The starting design was an antibody Fv set against a largely helical face of acyl carrier protein from Paenibacillus. Every structure and binding change described here is a computational prediction, not an experimental observation.

Target sequence: MDNELKQKVIEIVMTVTKLEKTPAEQEILPIDSFASVAIIVKLEDDFSIMFDDKDLVLDNFLSIGSIVNMVTEKKSLVS

Starting design: VH: QVQLQQSGPRLVRPSQTLSLTCAISGDSVSSAGIFWNWIRQSPSRGLEWLGYTLYFGSWINDYAVSVKSRITVNPDTSRNQFTLQLNSVTPEDTALYYCARTLPLNDKDYWGQGTLVTVSS VL: QSALTQPASVSGSPGQSITISCTGTSSDIGNYPYVSWYQQHPDKAPKVLLYYVSNRASGVSSRFSGSKSGNTASLTISGLQAEDQADYHCSSINDDGHAVFGGGTKLTVL

Modelled complex:
Amino acid sequence: MDNELKQKVIEIVMTVTKLEKTPAEQEILPIDSFASVAIIVKLEDDFSIMFDDKDLVLDNFLSIGSIVNMVTEKKSLVS
Amino acid sequence: QVQLQQSGPRLVRPSQTLSLTCAISGDSVSSAGIFWNWIRQSPSRGLEWLGYTLYFGSWINDYAVSVKSRITVNPDTSRNQFTLQLNSVTPEDTALYYCARTLPLNDKDYWGQGTLVTVSS
Amino acid sequence: QSALTQPASVSGSPGQSITISCTGTSSDIGNYPYVSWYQQHPDKAPKVLLYYVSNRASGVSSRFSGSKSGNTASLTISGLQAEDQADYHCSSINDDGHAVFGGGTKLTVL
């Protein structure tokens, strides 16, 4: 289950960023502010979640691991 | 509904600073993840993105390489607006200037009415 | 000199299909799915037609379609109508996260 969620996050990140190789889970993503917000829009759509304004800070979306944590938290609240 | 209302001078002399204001209604300049842009249009250059201000945990700015040394885009939360400052203008800066609210991968772009700015002696 | 290259003008007759190209470098357009197309009538601000290469904005006719292959994006307008006469602009987001535009295409409906 965590692996399936992680793979969807990886797919979104790789599609939006066009990185050639999958980053390590804790690796800081080499992305700009536009790509960061684009990832968030895609996450909300694909996972049917909504991030609060206070969640929407760059530091929460720096890595695959950080993104997985954010999605996991929001999915548990939607249930 | 989101509306963007522009104001500022229409004539600026070479070497002076061009200052434009975009007032926002129906949204907040400090809304997280919203890009507040300046874009200009001229017959010779077409549409040209100049820069944005963005609130995303902190204020973030980014600017086009062609103007980066001369441009500042500032939010003003107390008046719910954002401004363009373009220093040391030349006649090549003559253009129709737009402010625009954008969000990536979204079809809800909101544009101001446009301000035609002439840079001439 | 626009980062993206569009033809300066295209023309077509009512009922025909036309295609407007938009070409740039891999860093400006080829690497990313951020292509948008804007329609602009005289004395009006640009209005988004397509975003994310092929997604139609709300209320936009299915006569408008978009695609991208490599470094070239295309806008196709089928069943041309008189109201389609306008300027059309392509845009993308480059490696730096900056918006880049084409030079614009004037469509004339004959």

Binder residues carry H: or L: for the heavy or light chain, and target residues have no prefix. Numbering is sequential along each chain.

H:F35, H:P104, L:Y34 and L:I93 gathered around the target's F34, with CDR-H3 extending along V37, A38 and V41. H:A32 and H:F56 met the region around target L56, while CDR-L1 reached V16 and K18. Each mutant was compared with the parent sequence, meaning the best design up to that point.

## H:A32->V

Were the binder to take on H:A32->V, the predicted result would be a large loss of binding. This CDR-H1 alanine had rested against target D53 and L56. Branched valine may have crowded them, but the mutant could not be placed reliably.

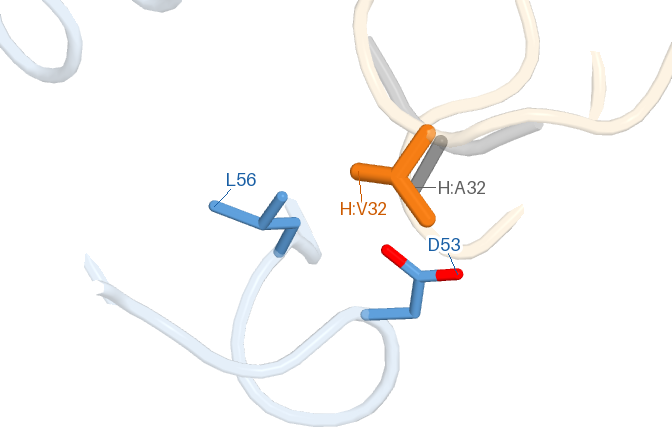
H:A32->V overlaid on the parent's pose near target D53 and L56, with the old side chain gray, the new one orange and target residues blue. In every panel, a dashed line is a polar contact in that particular model; the discussion ignores those that don't recur across predictions.

## H:F35->G/H:I60->Y

Compared with the parent sequence, the binder carrying H:F35->G/H:I60->Y showed a steep drop in predicted affinity. H:F35 had covered F34 and V37, while H:I60 only grazed S33. Losing the aromatic ring was a plausible cause, though no dependable structure emerged and the two effects could not be separated.

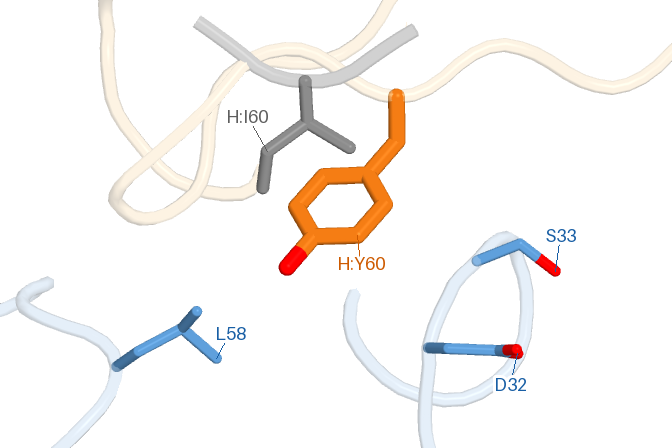
H:I60->Y beside target D32, S33 and L58.

## H:F35->V

The prediction for H:F35->V was strongly affinity-reducing. Its binding geometry was uncertain, but valine, although hydrophobic, was probably too short to replace the ring against F34 and V37.

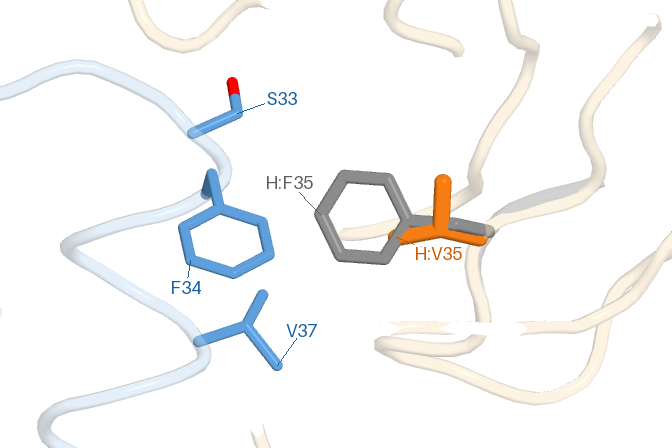
H:F35->V overlaid on the parent's pose near target S33, F34 and V37.

## H:F56->L

Following H:F56->L, predicted binding was greatly enhanced. The CDR-H2 phenylalanine had touched target V37, I40, L56, V57 and L58. Leucine kept only L56 and L58, but its backbone formed a hydrogen bond with the backbone of L58. The smaller side chain may have let the two main chains meet.

In CDR-H3, H:L103 traded V41 for F34, and H:P104 let go of V37 and A38. This mutant became the parent sequence.

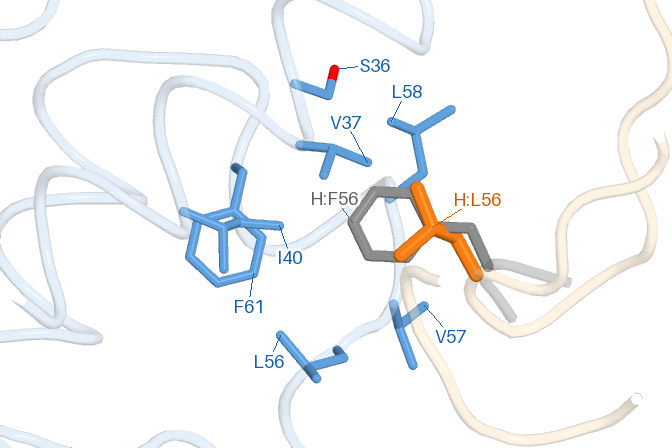
H:F56->L among target V37, I40, L56, V57 and L58.

## L:G97->D

With L:G97->D, the binder would be expected to bind much more weakly. The CDR-L3 glycine had hydrogen-bonded to D32 through its backbone. Aspartate touched D32 and F34 but lost that bond and put two negative charges close together, where they probably repelled. The H:L56 backbone bond to L58 also disappeared.

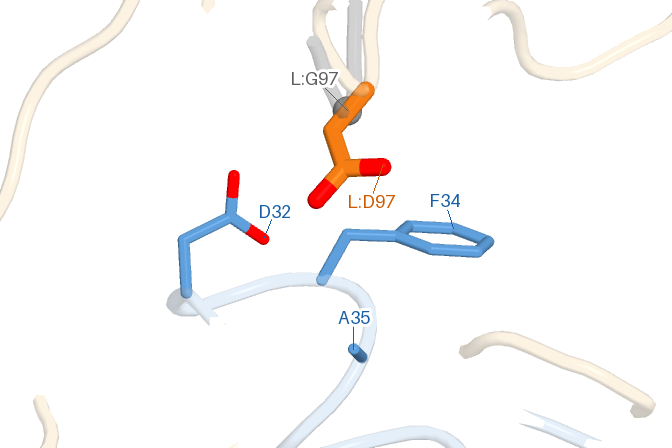
L:G97->D near target D32, F34 and A35.

## H:L56->P

Relative to the parent sequence, H:L56->P showed a severe loss of computed affinity. No trustworthy pose was obtained. Proline lacks a backbone NH and restricts loop shape, either of which could have disrupted the pairing with target L58.

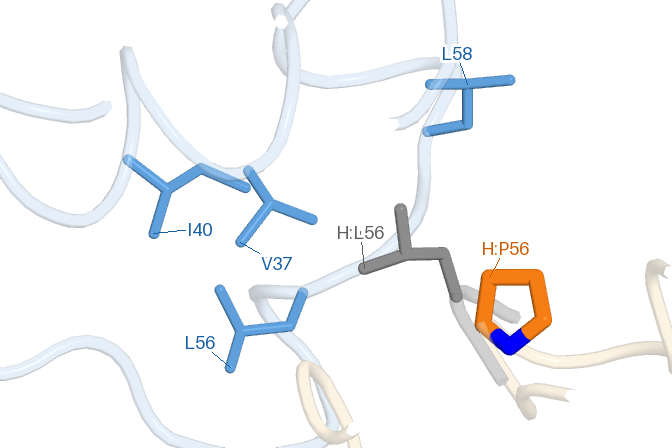
H:L56->P overlaid on the parent's pose near target V37, I40, L56 and L58.

## H:A32->N

H:A32->N was modelled as sharply affinity-reducing. Asparagine stayed against target L56 and hydrogen-bonded to D53. However, CDR-H2 changed partners: H:G57 gained a backbone bond to target L56 while H:L56 lost its bond to L58. The new polar contacts apparently did not compensate.

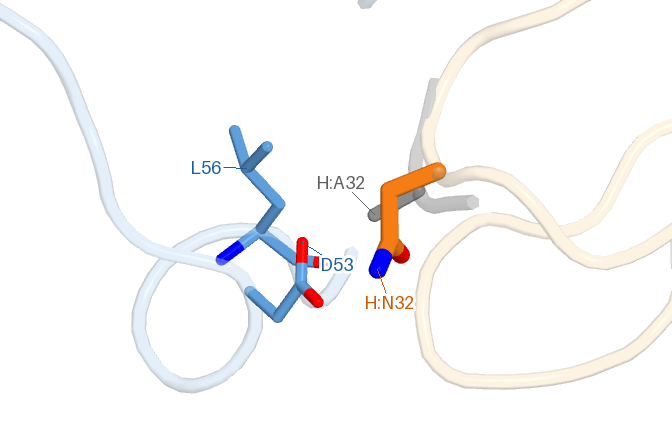
H:A32->N beside target D53 and L56.

## H:N106->T

After H:N106->T, modelled binding improved. The CDR-H3 asparagine had made no lasting target contact, and threonine merely brushed V41. Nearby, H:L103 returned from F34 to V41, and H:P104 regained V37 and A38. Threonine may therefore have helped indirectly, by settling the loop against the helix. The substitution was carried forward.

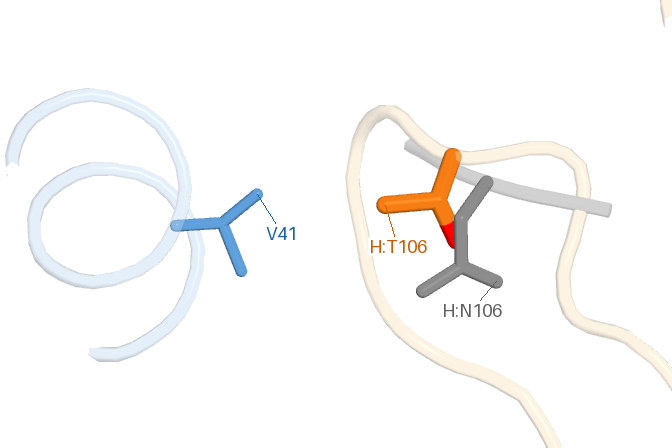
H:N106->T near target V41.

## L:Y34->Q/L:G97->A

Were the binder to adopt L:Y34->Q/L:G97->A, predicted binding would fall. Glutamine still touched F34 but lost tyrosine's packing and hydrogen bond with V16. Alanine lay against D32 without glycine's backbone bond, and the H:L56 bond to L58 went too. Either substitution could have been responsible.

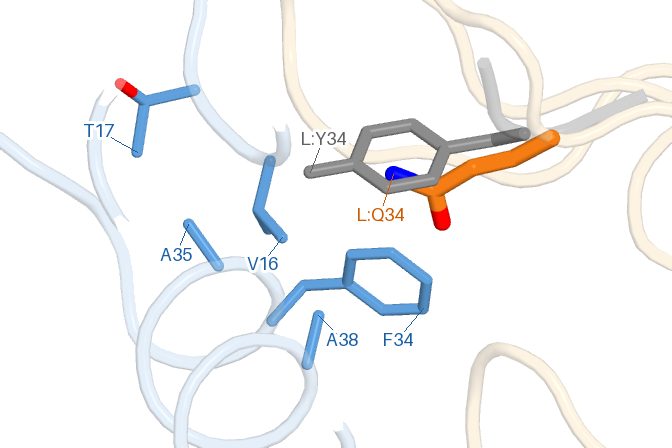
L:Y34->Q among target V16, T17, F34 and A38.

## H:A32->Y

Against the parent sequence, H:A32->Y showed far lower predicted affinity. Tyrosine gave up D53 and hydrogen-bonded to the backbone of target L56. Meanwhile, H:L56 lost both its contact with that residue and its bond to L58, and H:L54 left V37. The bulky ring seemed to have displaced CDR-H2.

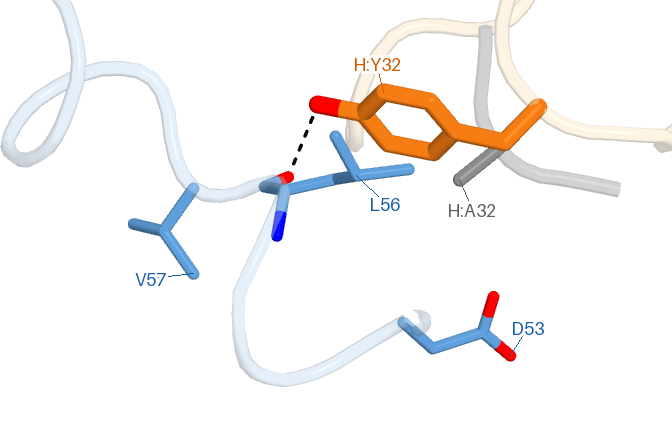
H:A32->Y beside target D53, L56 and V57.

## H:D109->V/L:I93->V

The pair H:D109->V/L:I93->V was computed to be affinity-enhancing. In CDR-H3, neither H:D109 nor its replacement engaged the target steadily. In CDR-L3, the smaller valine preserved isoleucine's hydrophobic contact with F34, while L:Y34 picked up A38. These modest changes did not reveal which substitution helped, and both entered the parent sequence.

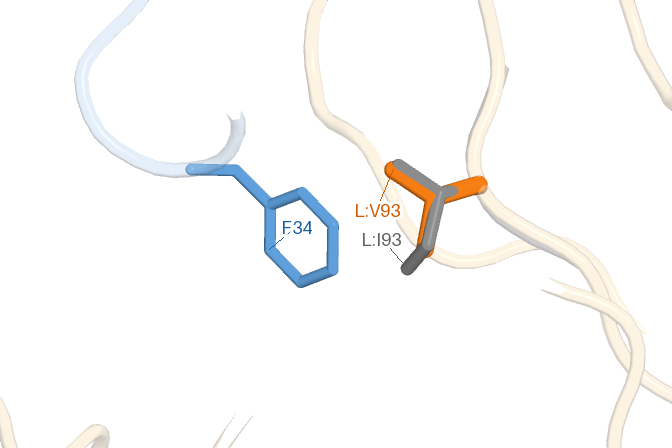
L:I93->V beside target F34.

## H:A32->V in a different background

Following H:A32->V in the updated parent sequence, predicted binding was reduced. Alanine here touched only target L56. Valine added D53, and L:P33 reached T15, so the contacts did not explain the decline. The penalty was milder than in the starting design.

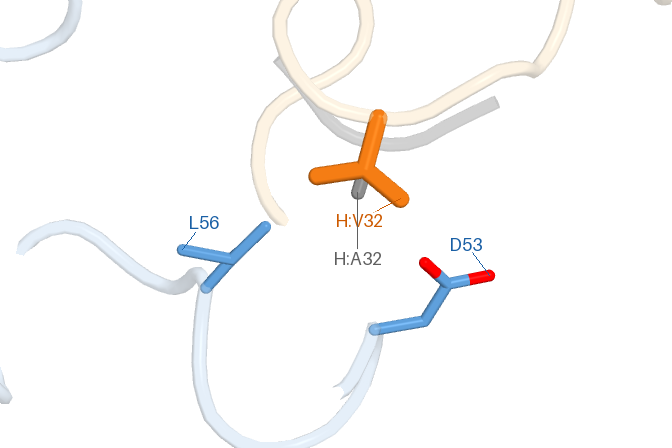
H:A32->V near target D53 and L56.

## L:P33->N

Introducing L:P33->N would be expected to leave binding about the same. The CDR-L1 proline had leaned on V16, whereas asparagine found no stable partner. Contacts elsewhere with S33, A38 and K42 also lapsed, suggesting that these were dispensable. The parent sequence kept proline.

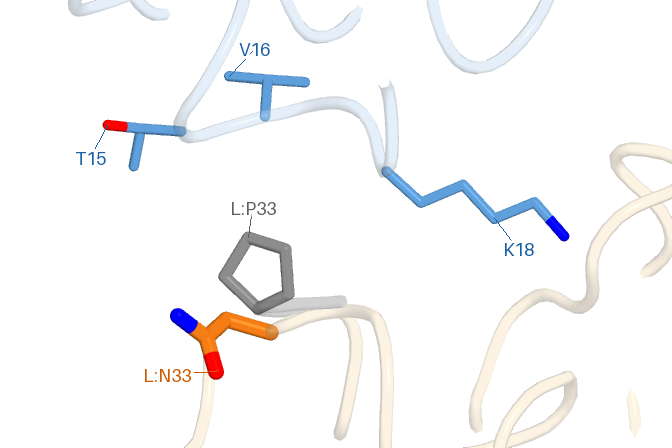
L:P33->N near target T15, V16 and K18.

## H:L56->K

Compared with the parent sequence, the H:L56->K mutant lost much of its modelled affinity. Lysine hydrogen-bonded to S36 and still lay along V37 and L58, but lost target L56 and the backbone bond to L58. Other binder contacts with V37, S33 and K18 vanished as well. A long, charged side chain probably suited this greasy patch poorly.

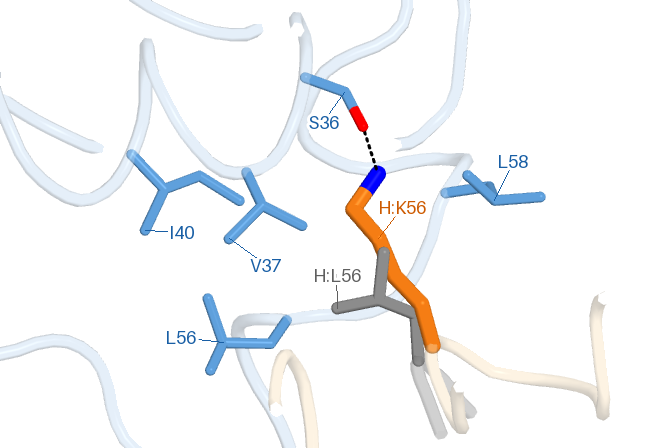
H:L56->K among target S36, V37, I40, L56 and L58.

## L:G97->Y

L:G97->Y was predicted to be roughly affinity-neutral. Tyrosine exchanged glycine's bond to D32 for one to the K18 backbone, and spread over D32, F34 and A35. Possibly offsetting this, L:N31 lost K18 and H:D62 came near the like-charged D32. The position evidently had room for a large, uncharged residue, but the substitution was not kept.

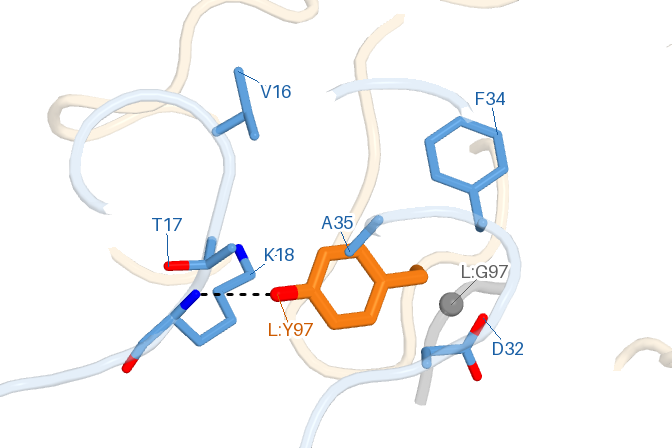
L:G97->Y among target K18, D32, F34 and A35.

## H:F35->L/H:L103->R

Following H:F35->L/H:L103->R, computed binding was essentially unaltered. Leucine maintained the ring's contacts with F34 and V37, and arginine kept V41 while forming a salt bridge to E44. H:Y52 also gained a hydrogen bond to S33, and H:T106 settled against V41. The additions brought no net benefit, perhaps because the substitutions offset each other, and neither was retained.

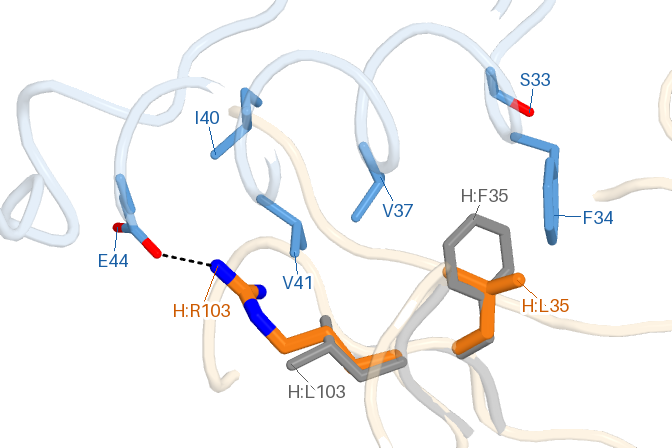
H:F35->L/H:L103->R near target F34, V37, V41 and E44.

## The highest-ranked design

The best design combined H:F56->L/H:N106->T/H:D109->V/L:I93->V. It had a confidently modelled interface and was predicted to bind far better than the starting design.

Final sequence: VH: QVQLQQSGPRLVRPSQTLSLTCAISGDSVSSAGIFWNWIRQSPSRGLEWLGYTLYLGSWINDYAVSVKSRITVNPDTSRNQFTLQLNSVTPEDTALYYCARTLPLTDKVYWGQGTLVTVSS VL: QSALTQPASVSGSPGQSITISCTGTSSDIGNYPYVSWYQQHPDKAPKVLLYYVSNRASGVSSRFSGSKSGNTASLTISGLQAEDQADYHCSSVNDDGHAVFGGGTKLTVL

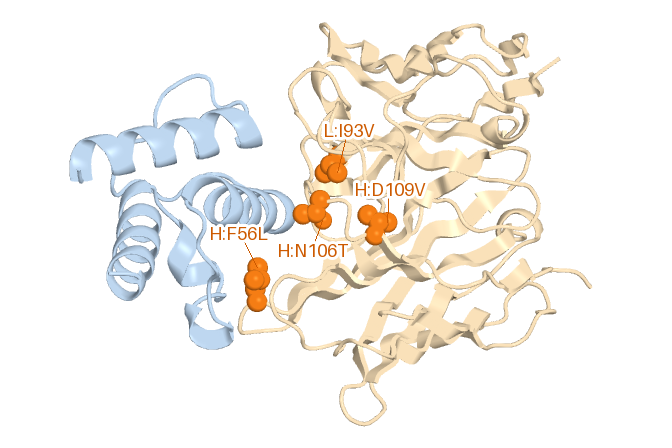
The whole final complex, with the target pale blue, the binder pale orange and side chains that differ from the start as orange spheres.

## What this target wants

The predictions favored hydrophobic coverage of the helix bearing F34, V37, A38 and V41, supplied by H:F35, H:L54, H:L103, H:P104, H:L105, L:Y34 and L:V93. Position H:35 appeared to need a substantial nonpolar side chain: valine fared badly, while leucine was tolerated alongside H:L103->R. Threonine was preferred to asparagine at H:106, probably for its effect on the loop.

At H:56, they favored leucine over phenylalanine, proline or lysine, together with a backbone hydrogen bond to target L58. Every mutant modelled as losing that bond ranked lower. At H:32, alanine beat each larger residue tried.

On the light chain, they favored keeping L:Y34 against V16 and F34, although that tyrosine was never changed alone. Glycine or tyrosine suited L:97, whereas aspartate beside D32 was a choice to avoid. Extra hydrogen bonds or a salt bridge did not guarantee better predicted binding, especially when the backbone pairing with L58 was the price.